Mutating a minibinder against an Enterobacteriaceae DUF4102 domain-containing protein

A serine on a strand of this DUF4102 domain-containing protein stood out in the binding site, because its backbone was hydrogen-bonded directly to the backbone of a 64-residue minibinder. However plausible, the structures and binding effects described here were computed, and none was measured.

Target sequence: MALTDKQARSAKPSDKPYKLADTLGLYLLVKPNDFRIWYFKYRFEGKESGVSFGPYPETSLALAREKRDATRRVLKSGFTPSQQRRDEKRLSMND

Starting binder: QYSKEELKEIFRREAKRMIETGEFQNIKGKSDAEILFDGLVLAYALGEDEKAFDDAVRIWRLLQ

A model of the two together, with the target as the first chain:
Amino acid sequence: MALTDKQARSAKPSDKPYKLADTLGLYLLVKPNDFRIWYFKYRFEGKESGVSFGPYPETSLALAREKRDATRRVLKSGFTPSQQRRDEKRLSMND
Amino acid sequence: QYSKEELKEIFRREAKRMIETGEFQNIKGKSDAEILFDGLVLAYALGEDEKAFDDAVRIWRLLQ
Repeated sequence: MALTDKQARSAKPSDKPYKLADTLGLYLLVKPNDFRIWYFKYRFEGKESGVSFGPYPETSLALAREKRDATRRVLKSGFTPSQQRRDEKRLSMND
Repeated sequence: QYSKEELKEIFRREAKRMIETGEFQNIKGKSDAEILFDGLVLAYALGEDEKAFDDAVRIWRLLQ
């Protein structure tokens, strides 16, 4: 179920960090010190990894979703832009 | 060429700069790969996530 801005804004700190999940791997980490940090969880090369899109509310829910979507587009290509393929064969790799 | 420890310090400084200036909020003119790179740098610096550091290095090399 998708996270609402009200849920993000009204979250309360707990003794331990906890997550408020949005969709497609995005979540808000609520820390005991009441800092709220956006993270996007993904799998790469069979391993789970994460990126941060910065603190809430400075990064809005809408902006976090936009960054998630941008990140998902790169991951769908498998970190394989044409430059990555050229880097594996690049003439200057001995730089 | 930067050693692993030099890159870690560079990424920590960049994360601090992005947070202090608000640059992490700006996606205008950034490619999807640049958005991912910034996110990996932030994840490393805020969470000390070694996997995020490794991934950030991979993306950074592609962006050169």

That bond joined target Ser52 to Gly39 in the binder's second helix. The preceding binder loop lay against target Pro55, Glu58, Leu63 and Lys67, while the third helix reached target Tyr42, Phe44 and Phe79. Each variant below introduced binder mutations into the running best, initially the starting design.

1. In p.Leu40Tyr/p.Leu62Ser, the mutations replaced a second-helix leucine resting on target Val51 and a third-helix leucine against target Pro81 and Gln84. The pair was predicted to impair binding. Tyr40 hydrogen-bonded to target Tyr42, but binder Asp55 lost its own bond there, binder Arg58 lost its salt bridge, and Ser62 only grazed Gln84. These losses probably outweighed the new bond.

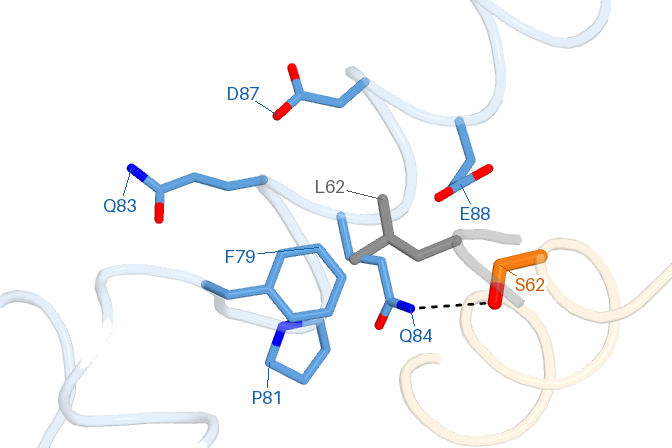
The p.Leu62Ser site near target Pro81 and Gln84, with the old side chain gray, the new one orange and target residues blue. Only one of the repeated predictions is pictured each time, with dashes for its possible hydrogen bonds; the text goes by what most predictions agree on, which may be fewer bonds.

2. Before p.Leu46Lys/p.Lys51Asn, second-helix Leu46 brushed target Ile37, Tyr39 and Ser52, and third-helix Lys51 lay against target Lys47. This variant was a poorer predicted binder. Lys46 remained marginal, and Asn51 only skimmed target Lys47, Glu48 and Ser49, perhaps being too short to replace the lysine's packing.

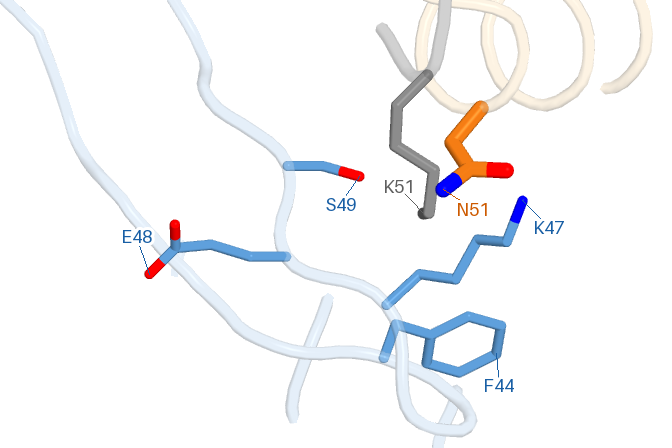
Mutation p.Lys51Asn beside target Lys47, Glu48 and Ser49.

3. With p.Gln25Lys/p.Ile59Val, a loop contact to target Glu58 and a third-helix contact to target Phe79 were altered. Predicted binding was essentially unchanged, and the starting design stayed. Both contacts survived and Lys25 also reached target Leu63, suggesting that the replacements could do much the same jobs.

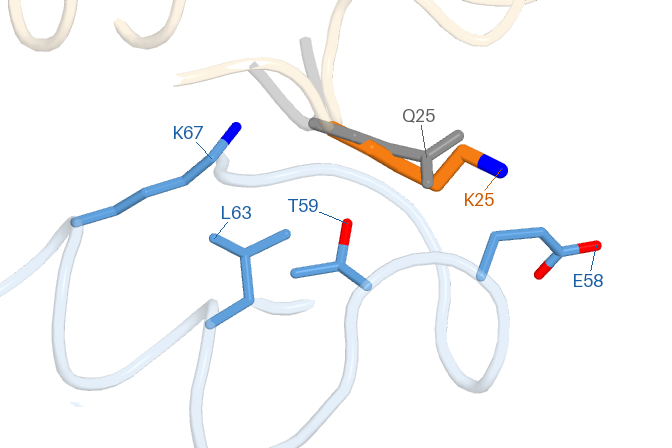
Mutation p.Gln25Lys near target Glu58 and Leu63.

4. Variant p.Gly39Met/p.Lys51Val changed the glycine bonded to target Ser52 and the lysine against target Lys47. The predicted effect was strongly negative. No reliable binding arrangement emerged, so contacts could not explain it. Methionine may have crowded the close backbone approach that glycine allowed, although the loss of Lys51 could also have contributed.

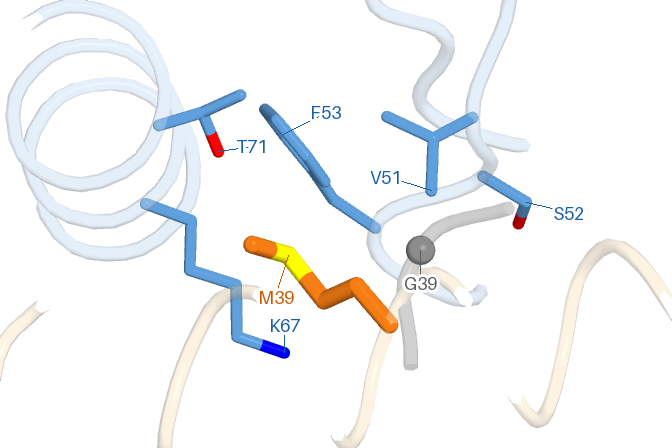
Mutation p.Gly39Met among target Val51, Ser52 and Phe53.

5. For p.Leu36Ile/p.Asp55Tyr, the original second-helix leucine touched target Val74 and Phe79, and the third-helix aspartate hydrogen-bonded to target Tyr42 and Ser49. The result was a far poorer predicted binder. It could not be placed on the target with confidence. Branching close to the helix backbone and a bulky ring at a polar contact were both possible causes.

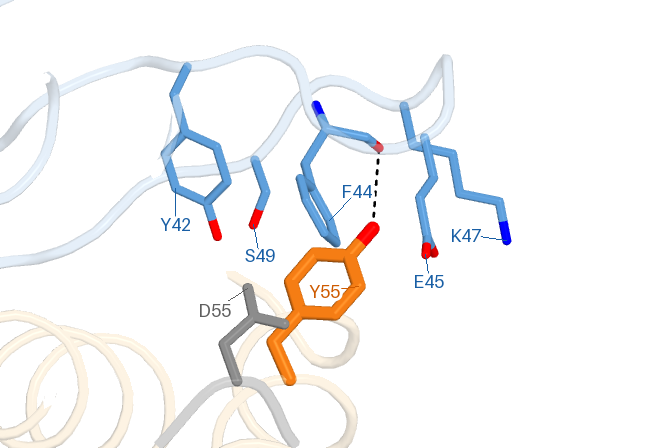
Mutation p.Asp55Tyr near target Tyr42, Phe44 and Ser49.

6. Both mutations in p.Ala33Leu/p.Leu36Phe lay in the second helix, where Ala33 scarcely reached target Val74 and Leu36 met Val74 and Phe79. They were predicted to improve binding, giving a new running best. Leu33 settled on target Phe79, while Phe36 contacted target Tyr42, Val51, Thr71, Val74, Leu75 and Phe79. Fuller coverage of this largely hydrophobic patch likely outweighed the lost bond from binder Asp55 to target Ser49.

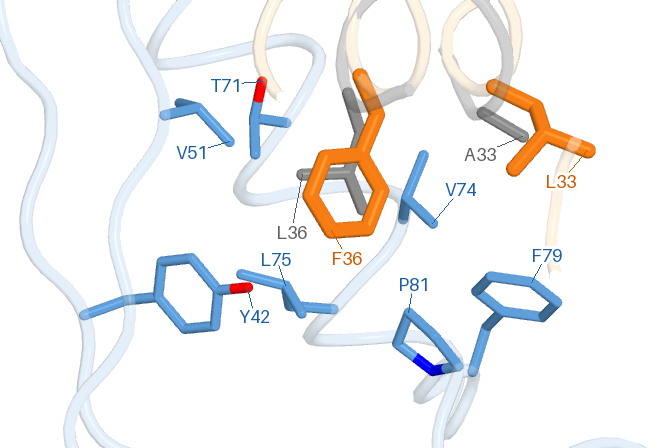
Mutations p.Ala33Leu/p.Leu36Phe with target Tyr42, Val51, Val74 and Phe79.

7. In p.Asp32Met/p.Asp55Gln, second-helix Asp32 had touched target Ala70 and formed a salt bridge with Arg73, while Asp55 now rested on target Pro81. The predicted effect was negative. Met32 kept the packing without the charge pairing, and Gln55 hydrogen-bonded to target Tyr42. The salt bridge may have been worth more than that bond.

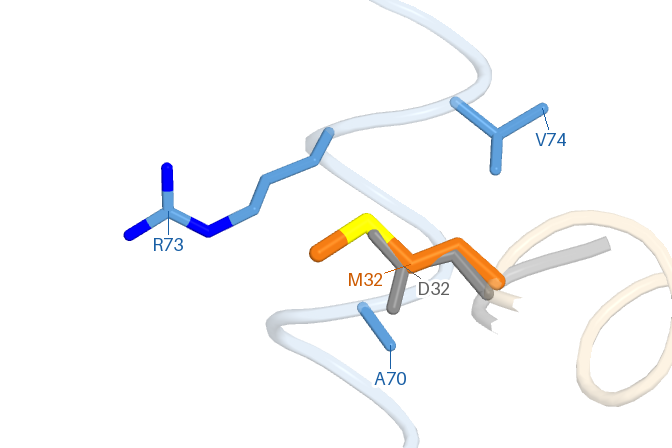
Mutation p.Asp32Met facing target Ala70, Arg73 and Val74.

8. Variant p.Leu33Gly/p.Leu40Phe replaced the leucines lying on target Phe79 and Val51, respectively. It was predicted to impair binding. Gly33 lost Phe79, Phe40 stayed on Val51, and the binder shifted, bringing its Ile59 against target Tyr42 and Phe44. Glycine could have loosened the helix as well as removing packing, or the larger ring could have forced the shift.

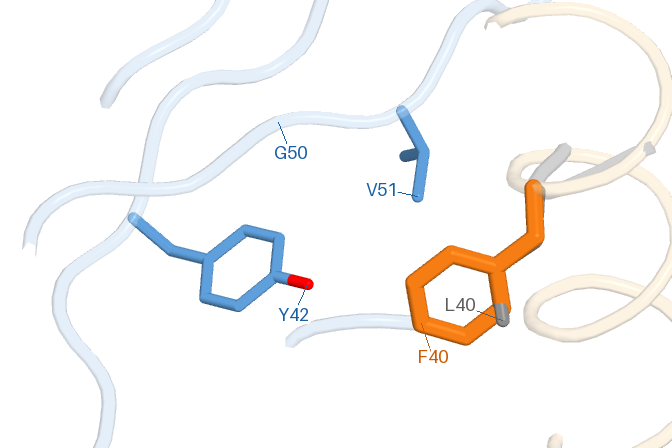
Mutation p.Leu40Phe beside target Tyr42, Gly50 and Val51.

9. Ahead of p.Asp38Thr/p.Ile59Met, second-helix Asp38 hardly reached target Ser52, and Ile59 leaned on target Phe79 and Pro81. The predicted effect was neutral, and neither mutation was kept. Both new residues reproduced the old contacts. Together with the earlier valine, this suggested that binder position 59 accepted various hydrophobic shapes.

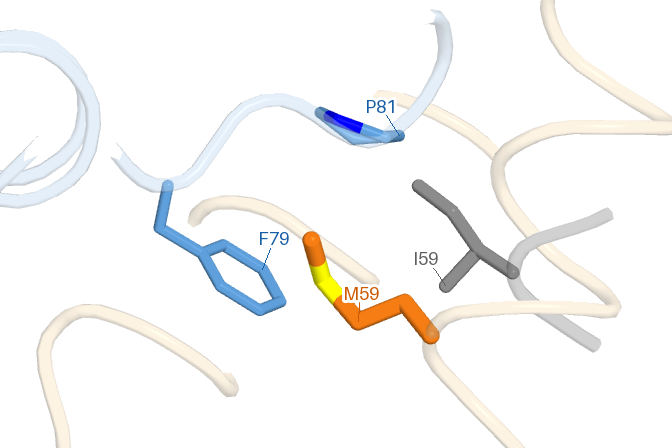
Mutation p.Ile59Met near target Phe79 and Pro81.

10. The pair p.Glu14Arg/p.Phe36Leu changed a first-helix residue with no consistent target contact and the ring occupying the patch around target Val74. Predicted binding stayed about level, so the running best was retained. Leu36 held only Val74, but Arg14 hydrogen-bonded to the backbone of target Ser92, and other binder residues picked up target Leu91 and Met93. These contacts near the target's C-terminus may have offset the missing ring.

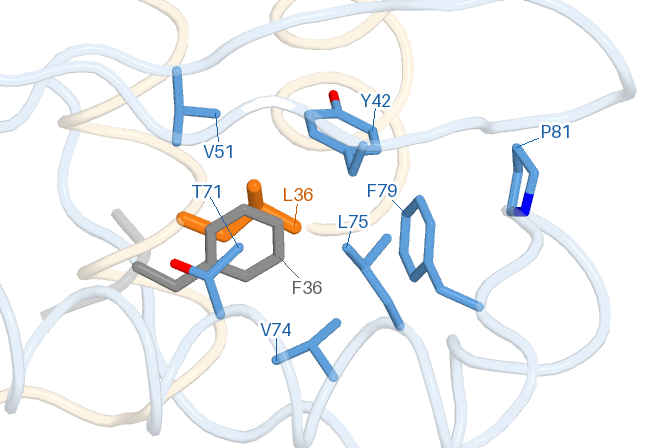
Mutation p.Phe36Leu among target Val51, Thr71, Val74 and Leu75.

11. In p.Ala43Asn/p.Arg58Leu, the second-helix alanine had sat on target Val51 and the third-helix arginine on target Pro81. This was neither a better nor a poorer predicted binder, and it was set aside. Asn43 added target Tyr39 and Ser52 and a hydrogen bond to the Gly50 backbone, whereas Leu58 had no lasting contact. Gain and loss possibly cancelled.

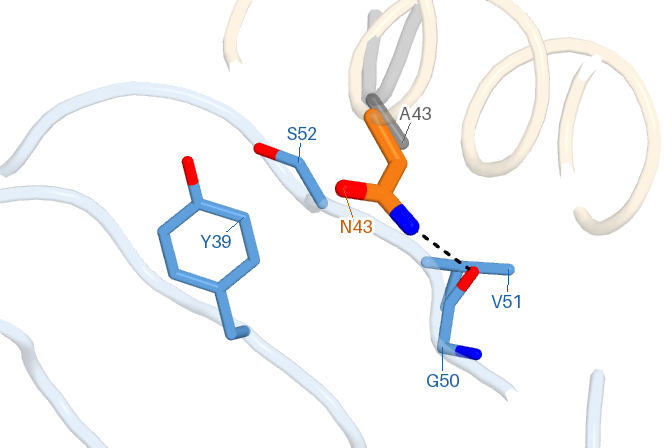
Mutation p.Ala43Asn with target Tyr39, Gly50, Val51 and Ser52.

12. Variant p.Asp32Gly/p.Leu40Phe exchanged the aspartate paired with target Arg73 and the leucine on target Val51. The predicted effect was negative. Phe40 gained target Tyr42, but the salt bridge disappeared and binder Ile35 came away from target Ala70. Losing this hold on the target helix was a plausible cause, although aromatic residues at binder position 40 had also featured in earlier setbacks.

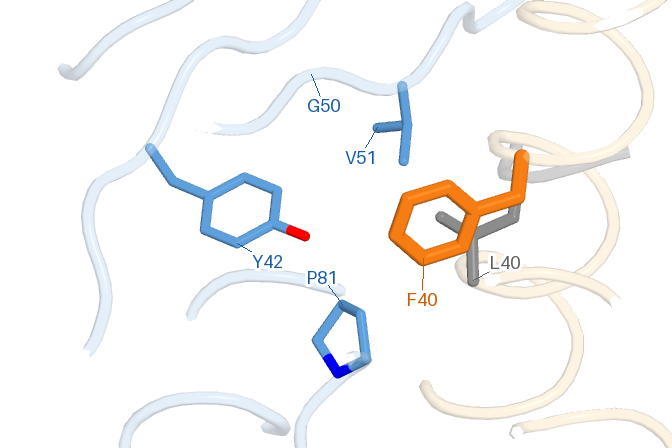
Mutation p.Leu40Phe near target Tyr42, Val51 and Pro81.

13. Before p.Ile19Leu/p.Gln25Lys, first-helix Ile19 had no stable target contact, and Gln25 lay on target Glu58. The variant was a better predicted binder and became the running best. Leu19 just brushed target Pro55, and Lys25 stayed on Glu58, so the contacts explained little. Charge attraction may have helped, but Lys25 had also been part of the neutral third variant and could not be credited alone.

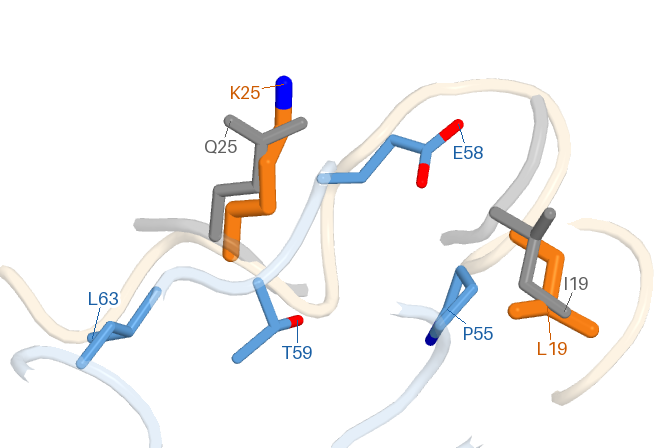
Mutations p.Ile19Leu/p.Gln25Lys near target Pro55, Glu58 and Leu63.

14. With p.Ile27His/p.Gly39Tyr, the changes fell on a loop isoleucine against target Leu63, Glu66 and Lys67, and on the glycine bonded to target Ser52. They were predicted to impair binding severely. Tyr39 kept the backbone bond and met target Val51 and Phe53, and both new residues hydrogen-bonded to Lys67. However, the isoleucine's packing vanished, and binder Asp32 no longer nestled against target Ala70 and Arg73. Accommodating the tyrosine may have displaced its neighbours.

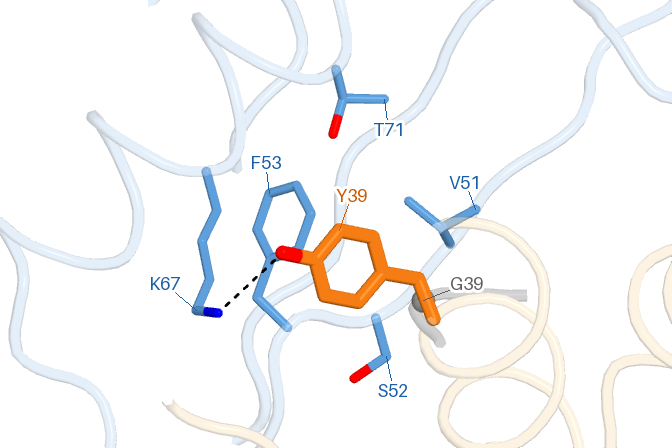
Mutation p.Gly39Tyr among target Val51, Ser52, Phe53 and Lys67.

15. The mutations p.Ile27Tyr/p.Asp32Leu replaced that same loop isoleucine and the salt-bridge partner of target Arg73. A much poorer predicted binder resulted. Tyr27 kept target Leu63 and hydrogen-bonded to Glu66 but lost Lys67. Leu32 touched target Ala70 and Val74, and its backbone bonded to target Glu88. These contacts apparently could not replace the charge pair and the original loop packing.

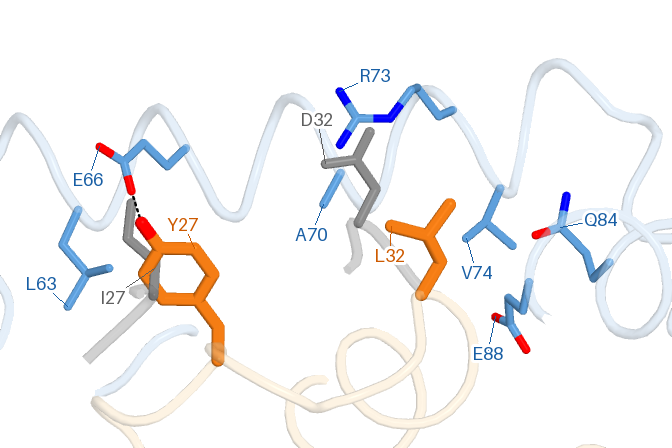
Mutations p.Ile27Tyr/p.Asp32Leu with target Leu63, Glu66, Ala70 and Arg73.

16. Variant p.Leu46Asp/p.Gly47Ser altered the end of the second helix, where Leu46 lightly touched target Lys31, Ile37, Tyr39 and Ser52, and Gly47 grazed Tyr39. The predicted effect was positive, and both mutations were carried forward. Asp46 formed a salt bridge with Lys31 and a hydrogen bond to Tyr39, Ser47 stayed peripheral, and binder Asp49 gained a bond to target Ser49. An acid probably suited this spot better than leucine or the earlier lysine, though Ser47 might have helped shape the adjoining loop.

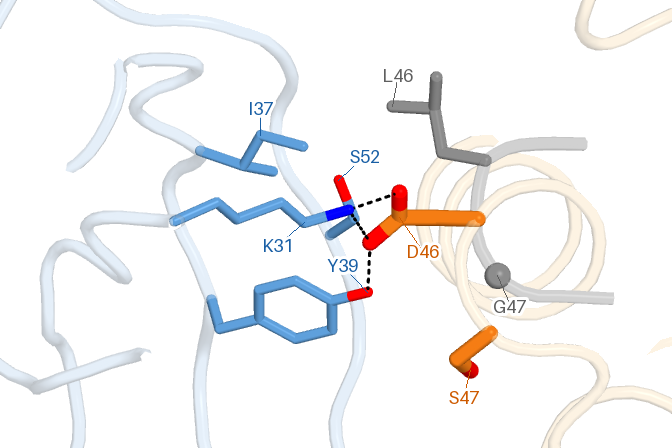
Mutations p.Leu46Asp/p.Gly47Ser beside target Lys31 and Tyr39.

17. In p.Asp49Leu/p.Ala52Ser, the loop aspartate had hydrogen-bonded to target Ser49, and the third-helix alanine had faintly contacted target Tyr42, Ser49 and Gly50. The pair was predicted to impair binding greatly. No dependable complex was obtained, leaving the cause uncertain. Removing the hydrogen bond or disturbing the turn into the third helix could have been responsible.

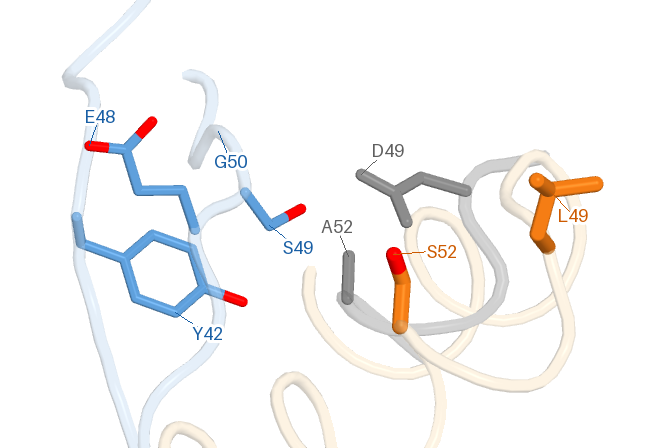
Mutations p.Asp49Leu/p.Ala52Ser overlaid on the earlier design's pose, near target Tyr42, Ser49 and Gly50.

The overall best was variant 16, which carried p.Ile19Leu/p.Gln25Lys/p.Ala33Leu/p.Leu36Phe/p.Leu46Asp/p.Gly47Ser. It was a far better predicted binder than the starting design, with a confidently modelled interface.

Final binder: QYSKEELKEIFRREAKRMLETGEFKNIKGKSDLEIFFDGLVLAYADSEDEKAFDDAVRIWRLLQ

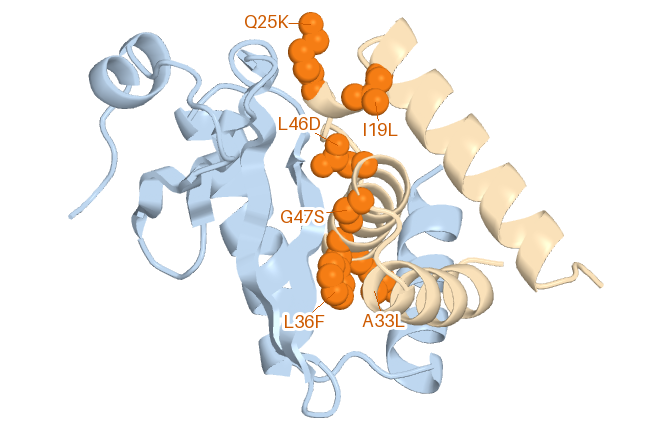
The final complex, with the target pale blue, the binder pale orange and side chains that differ from the start as orange spheres.

Because mutations came in pairs, the preferences of single positions remained inferences. The predictions favored a second helix lying close to the target strand, with binder Gly39 bonded to target Ser52 and binder Leu40 against target Tyr42 and Val51. They also favored large hydrophobic side chains at binder positions 33 and 36, here leucine and phenylalanine, covering the patch around target Val74, Leu75 and Phe79.

Around that core, the predictions favored complementary charges: binder Asp32 against target Arg73, binder Asp46 against target Lys31 and, less certainly, binder Lys25 near target Glu58. Aliphatic Ile27 held the binder loop on the target helix, while binder Asp49, Lys51 and Asp55 supplied hydrogen bonds to target Ser49, the Phe44 backbone and Tyr42, respectively. Binder positions 38 and 59 appeared more forgiving.

The binder changes to avoid, on these predictions, were bulk at position 39, aromatic rings at 27 or 40, removal of the acid at 32, and replacement of the charged residues at 49, 51 or 55. A new hydrogen bond was repeatedly not enough to rescue a variant that gave up an existing salt bridge or close packing.